Researcher: An arginine sits in a loop of our target, directly ahead of two glutamates. The protein is phosphoribosyl-AMP cyclohydrolase from Clostridium botulinum, and the binder is an antibody Fv, numbered sequentially along each chain.

Target: MNLQEILKEIDFKKGEGLIPTIIQDFYSGEVLMLAYMNKESLEKTIETNTTWFWSRSREELWNKGATSGNLQYVKSIHIDCDGDTLLIKVEQVGPACHTGHRSCFYTTLI

Starting design: VH: EVTLKESGPALVKPTQTLTLTCTFSGFSLNDPNERVGWIRQPPGKALEWLANINVQSKERYNPSLKNRLTISKDTSKNQVVLTMTNMDPVDTATYYCARETEFAYDVWGQGTMVTVSS VL: DIQMTQSPSSLSASVGDRVTITCLASEDIDDKLAWYQQKPGKAPKLLIYAASNLYSGVPSRFSGSGSGTDYTLTISSLQPEDFATYYCQQRVRYPLTFGGGTKVEIK

Co-folded model of the target and the binder:
């Protein structure tokens, strides 16, 4: 499936140009983090085979792990049934969280 | 080795336009997470963030100074230029340029002192 | 704009003392905070990024902690070269505001 065909499967309109994206460890199945993509960040993710996100607070692109070396290499990209949420399975180098935890979901509430 | 150096006039008269140039080496502003930013510090006072610019020429400005600031780059010369209009004695400060990574300003220039007086 | 309030504005301490500097953000900054050290007549130097990560080459006596709105820089055993002014900076939202600084002086 080429880039244009991939983009047609995604409902950017519901999120006003943004799509929530779940990042999962391809090998362990652990959910690592959630962040947002726009069209440009998804295009860069596919082009570079590393995850790129859109920062809502800074209104700019960022490449996860580019500074730390803790990159997320794309293994597969999935769209949900409504076309409004992405699941990307990655090979995660090192911790996904800036806290040093493998996953950003390290706090248990129940 | 990453370095940055500020250049420009040491003395500017009120109402004049200040132009500062940041010349950098050891990086090429090719990484989309990289930016060059400008920060100033009046004598004896705190640091104040002014502006930054990224590889795609996206400009960000401190809104308290937005109408007075312009930032641009010339990647072929490894330079970033800050222009500040209508200078006033309260703008007397040391002006720094610095490399911005995803997380911080990790390398700073030595700074250049700009005095605004008649 | 996010206001960053540092306390204390100054302190006096002796070599070997444990020093704690605090930075309070006017809203949640999601650990997107950096700490810098500045000596008189010199440019700032990065110490800590993302609230708790020690920058390369920074001595291990420096540490950062906190979350949400409340952040702390700690020097576990103050050394002569640590007498300087320290600044926090939030990096969650533009403008990337600095705290007012904390001057650490020799007692």
């Amino acid at each position: 499936m080429n880039l244009q065909e991939i983009l047609k499967e995604i409902d950017f309109k519901k999120g006003e140009g943004l799509i929530p994206t779940i990042i999962q460890d391809f090998y362990s199945g652990e959910v690592l983090m959630l962040a947002y993509m726009n069209k440009e960040s998804l295009e860069k993710t596919i082009e570079t085979n590393t995850t790129w996100f859109w920062s809502r607070s800074r209104e700019e692109l960022w490449n996860k792990g580019a500074t730390s070396g803790n990159l997320q290499y794309v293994k597969s990209i999935h769209i949900d049934c409504d076309g409004d949420t992405l699941l990307i399975k990655v090979e995660q180098v090192g911790p996904a969280c800036h806290t040093g935890h493998r996953s950003c979901f390290y706090t248990t509430l129940i | 080795e990453v370095t940055l150096k500020e250049s420009g006039p040491a003395l500017v008269k009120p109402t004049q336009t200040l132009t500062l140039t940041c010349t950098f080496s050891g990086f090429s502003l090719n990484d989309p997470n990289e930016r060059v930013g400008w920060i100033r510090q009046p004598p004896g006072k705190a640091l104040e963030w002014l502006a930054n610019i990224n590889v795609q020429s996206k400009e960000r400005y401190n809104p308290s100074l937005k109408n007075r600031l312009t930032i641009s780059k010339d990647t072929s010369k490894n330079q970033v230029v800050l222009t500040m209009t209508n200078m006033d004695p309260v703008d007397t400060a040391t002006y720094y340029c610095a490399r911005e990574t995803e997380f911080a300003y990790d390398v700073w220039g030595q700074g250049t002192m700009v005095t605004v007086s008649s | 704009d996010i206001q960053m309030t540092q306390s204390p504005s100054s302190l006096s301490a002796s070599v070997g003392d444990r020093v704690t500097i605090t930075c309070l953000a006017s809203e949640d900054i999601d650990d997107k905070l950096a700490w810098y050290q500045q000596k008189p007549g010199k440019a700032p130097k990065l110490l800590i990024y993302a609230a708790s990560n020690l920058y390369s080459g920074v001595p291990s006596r420096f540490s950062g902690s906190g979350s949400g709105t409340d952040y702390t820089l700690t020097i576990s055993s103050l050394q002569p070269e640590d007498f300087a002014t320290y600044y926090c900076q939030q990096r969650v939202r533009y403008p990337l505001t600095f705290g007012g600084g904390t001057k650490v002086e020799i007692k």

Modeller: The structures and outcomes I describe are computed, so they are plausible but untested by experiment. Each mutant is compared with the parent sequence, meaning the best design so far.

Researcher: What does VL Y94→W, in CDR-L3, do?

Modeller: The starting design has no reliable placement on the target, so I can't assign contacts to Y94. The swap is computed to be unfavorable and is dropped. The mutant's placement is also uncertain, leaving no contacts to explain the result.

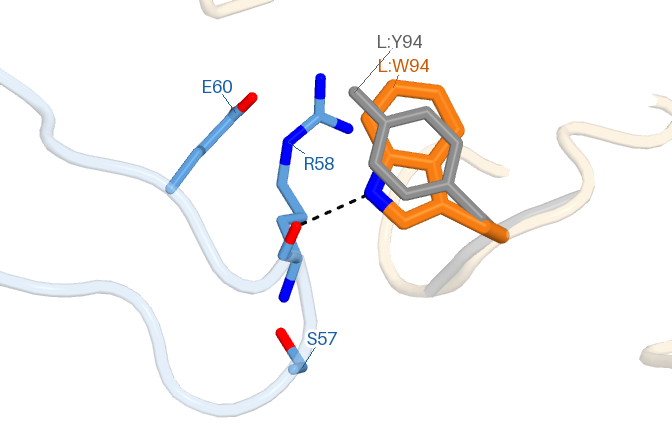
VL Y94→W is shown with target S57, R58 and E60, with the old side chain gray, the new one orange and target residues blue. The close-ups each come from a single predicted structure, whose polar contacts are dashed; a bond that most other predictions lack is treated as absent in the text.

Researcher: And VL R91→Y, in the same loop?

Modeller: R91 likewise has no dependable contacts. The modelled interaction gets stronger, and this mutant becomes the parent sequence. The Fv now takes a defined position, with the Y91 backbone hydrogen-bonding to target R58. Removing a positive charge near that arginine may help the loop approach.

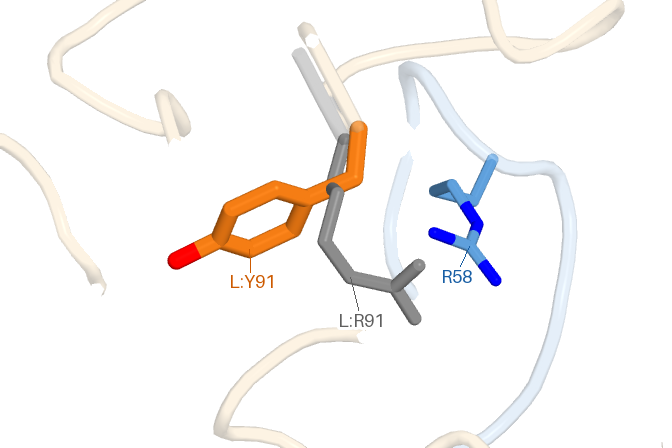
VL R91→Y is shown with target R58.

Researcher: What about VH V55→F together with VL Y94→W?

Modeller: V55, in CDR-H2, has no consistent contact, while Y94 now lies against target R58 and E60 and hydrogen-bonds to both. The mutant is predicted to bind more tightly, so both swaps carry forward. F55 rests on target W52, and W94 lies against R58, hydrogen-bonding to its backbone. VH Q56 also gains a hydrogen bond to target E40. Larger aromatic surfaces plausibly improve packing, though this pair alone can't apportion the credit.

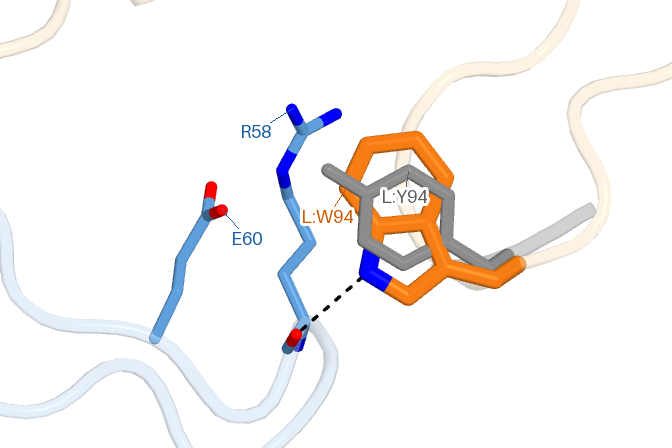
VL Y94→W is shown with target R58 and E60.

Researcher: How does VL Y91→W fare?

Modeller: Y91 makes that backbone hydrogen bond to target R58. The modelled interaction gets far weaker, so tyrosine stays. The Fv no longer settles in a reliable position, perhaps because the indole is too bulky here.

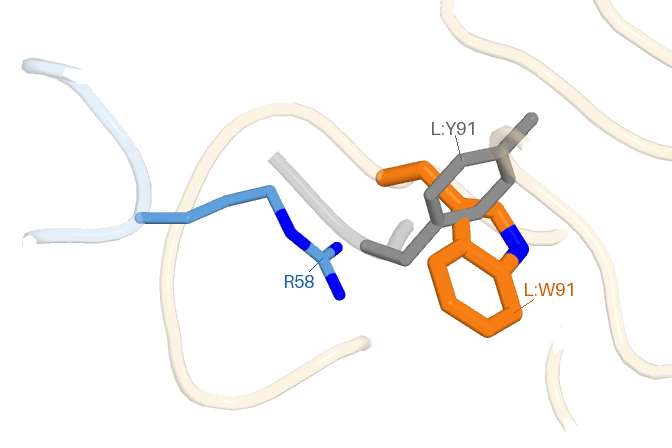
VL Y91→W is shown with target R58.

Researcher: What happens next door with VL V92→I?

Modeller: V92 hydrogen-bonds through its backbone to target S57. Predicted binding is essentially unchanged, and valine stays. Isoleucine keeps the bond, as one might expect of a backbone contact, although VH P32 loses touch with target N63.

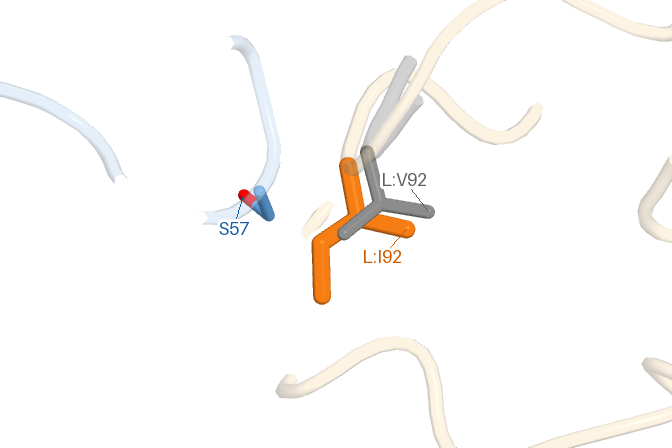
VL V92→I is shown with target S57.

Researcher: In CDR-H1, what does VH R35→K do?

Modeller: R35 forms a salt bridge with target E60 and also sits near the positive target R58. The mutant is predicted to bind more weakly and is set aside. Lysine retains both the bridge and the like-charge neighbour, so the contacts don't explain the loss.

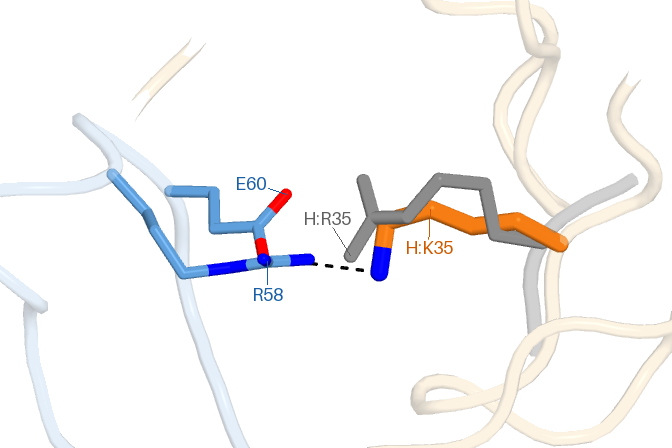
VH R35→K is shown with target R58 and E60.

Researcher: And VH R35→S?

Modeller: The same arginine goes, with its bridge to target E60 and its closeness to R58. The modelled interaction gets much stronger, and S35 joins the parent sequence. Serine makes no lasting target contact, while VH Q56 now leans on target L61. Arginine and lysine both put a long, positive side chain beside R58, and relieving that repulsion probably outweighs losing the salt bridge.

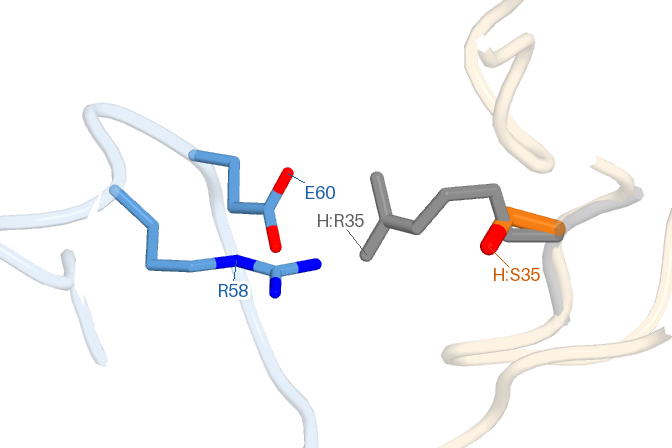
VH R35→S is shown with target R58 and E60.

Researcher: What comes of pairing VH R60→K with VH T101→K?

Modeller: R60, in CDR-H2, hydrogen-bonds to the backbone of target R58 and E59. T101, in CDR-H3, sits against target T67 and hydrogen-bonds to it. The pair is computed to be unfavorable, and neither swap is kept. K60 forms a salt bridge with E59 instead, and K101 touches T67 without the hydrogen bond. VH E102 picks up a bond to T67, while VH P32 leaves target N63. The original hydrogen bonds may be worth more than their replacements, but neither swap can be blamed separately.

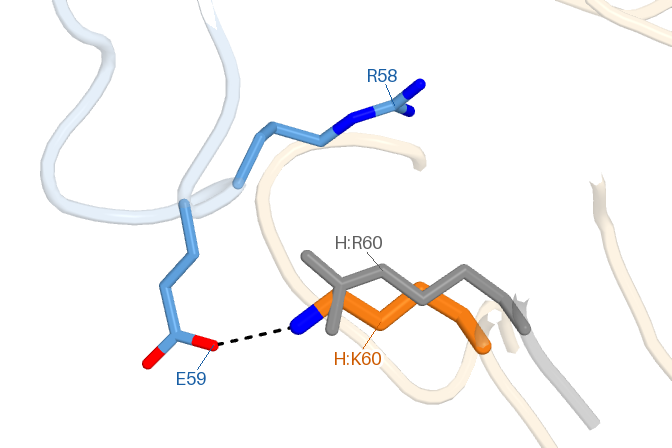
VH R60→K is shown with target R58 and E59.

Researcher: How about VL D31→E, in CDR-L1?

Modeller: D31 only grazes target H98. The swap is computed to be about neutral, so aspartate remains. Glutamate finds no steady partner, suggesting this position contributes little.

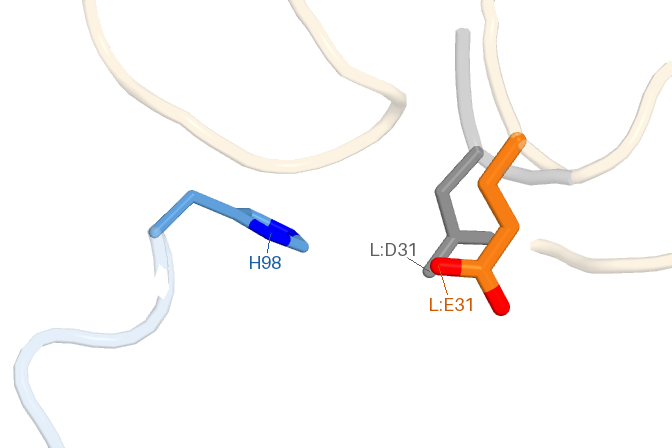
VL D31→E is shown with target H98.

Researcher: What does VH N33→H do in CDR-H1?

Modeller: N33 nestles against target W62 and N63 and hydrogen-bonds to the N63 backbone. This mutant is predicted to bind far more weakly, so asparagine stays. Histidine makes the same contacts, but neighbouring VH P32 loses N63. The ring may crowd a close fit, yet that P32 contact also vanishes in the neutral VL V92→I mutant, so the contacts don't account for so large a drop.

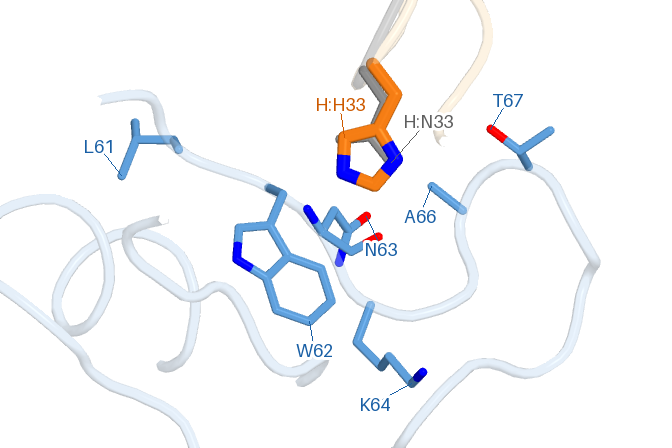
VH N33→H is shown with target L61, W62, N63, K64, A66 and T67.

Researcher: And VL W94→Y combined with VL L96→E?

Modeller: W94 lies along target R58 and bonds to its backbone, while L96, also in CDR-L3, just brushes that arginine. The modelled interaction gets weaker, and the parent sequence stands. Y94 touches R58 and hydrogen-bonds to it and to target E60, E96 forms a salt bridge with R58, and VH F103 gains contact with target S68. These additions may not repay the loss of the indole or the cost of stripping water from a glutamate.

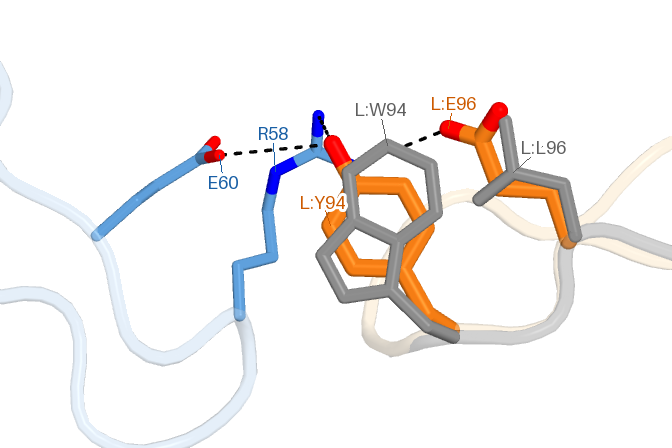
VL W94→Y and VL L96→E are shown with target R58 and E60.

Researcher: What about VL L96→Y?

Modeller: Leucine has only that glancing contact with target R58. The swap is computed to be strongly unfavorable and is discarded. Tyrosine does hydrogen-bond to R58, but its bulk may disturb the surrounding fit.

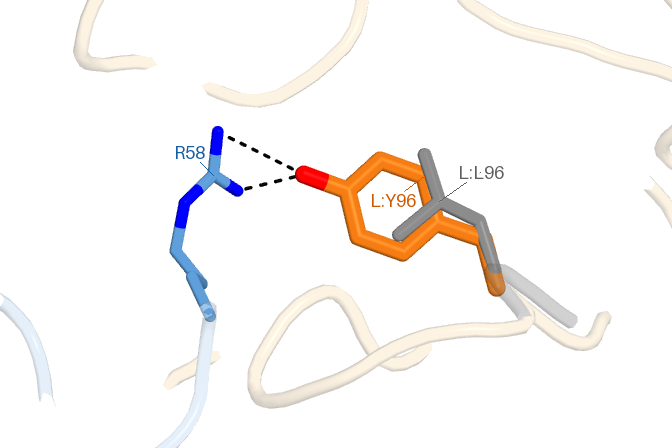
VL L96→Y is shown with target R58.

Researcher: In CDR-H3, how does VH E102→Q turn out?

Modeller: E102 rests against target T67. The modelled interaction holds about level, and glutamate is retained. Glutamine skims target W62, N63 and T67, so the negative charge appears dispensable.

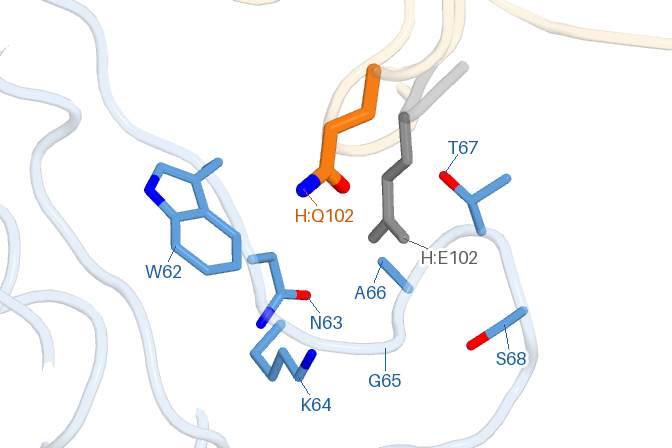
VH E102→Q is shown with the target stretch from W62 to S68.

Researcher: What does VL V92→Q do?

Modeller: V92 has its backbone hydrogen bond to target S57. There is little change in predicted binding, and valine again stays. Glutamine keeps the bond and adds some packing against S57. With valine, isoleucine and glutamine all alike, the backbone is probably what matters.

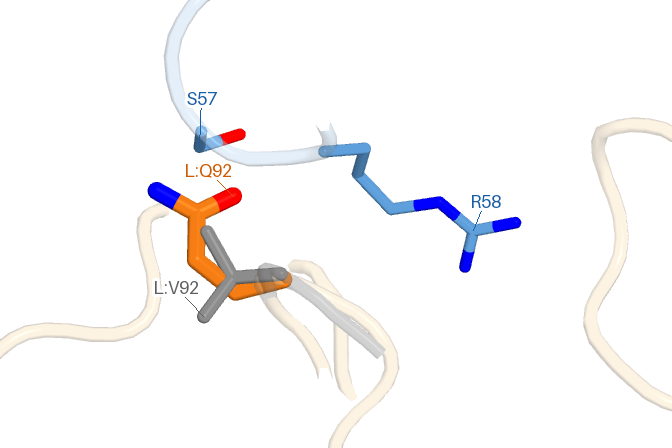
VL V92→Q is shown with target S57 and R58.

Researcher: And VL W94→Y by itself?

Modeller: W94 covers target R58 and hydrogen-bonds to its backbone. With tyrosine, the Fv is predicted to bind more weakly, so tryptophan stays. Y94 still touches R58 and hydrogen-bonds to it and to target E60. This isolates a benefit of tryptophan, perhaps its broader face or its bond to the backbone. Since Y94→W is computed to be unfavorable in the starting design, that benefit seems to depend on the surrounding swaps.

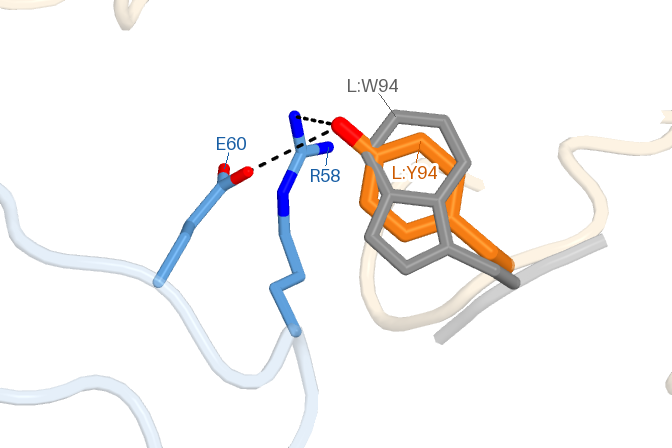
VL W94→Y is shown with target R58 and E60.

Researcher: Which design is best overall?

Modeller: The one carrying VH R35→S, VH V55→F, VL R91→Y and VL Y94→W. It is predicted to bind far more tightly than the start, with a confidently modelled interface.

Final design: VH: EVTLKESGPALVKPTQTLTLTCTFSGFSLNDPNESVGWIRQPPGKALEWLANINFQSKERYNPSLKNRLTISKDTSKNQVVLTMTNMDPVDTATYYCARETEFAYDVWGQGTMVTVSS VL: DIQMTQSPSSLSASVGDRVTITCLASEDIDDKLAWYQQKPGKAPKLLIYAASNLYSGVPSRFSGSGSGTDYTLTISSLQPEDFATYYCQQYVRWPLTFGGGTKVEIK

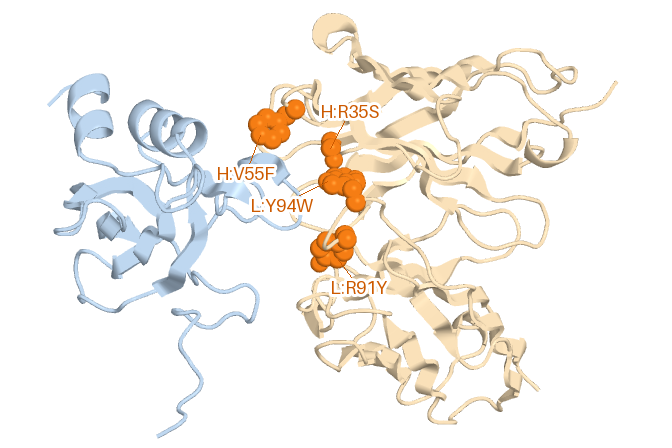
The final complex is shown with the target pale blue, the binder pale orange and side chains that differ from the start as orange spheres.

Researcher: So what does this target want from a binder?

Modeller: The predictions favor an interface built around target R58, with tryptophan at VL 94 lying against it, tyrosine at VL 91 bonding through its backbone, and VH E100 supplying a salt bridge. VH R60 holds the target backbone there, while VL V92 and R93 meet target S57. A small, neutral residue is preferred at VH 35.

Further out, the favored design sets aromatic VH F55 and VH P32 on target W52, polar VH Q56 by target E40 and L61, and compact VH N33 against target W62 and N63. VH T101 through F103 gather on target T67, and VL N53 bonds to the backbone of target H98. VL 31, VL 92 and VH 102 tolerate the swaps tried.

The predictions disfavor positive charge at VH 35 or VL 91, tryptophan at VL 91, and the rings tried at VL 96 and VH 33. An added hydrogen bond or salt bridge is no assurance of tighter predicted binding, because the side chain's size and charge must also suit its neighbours.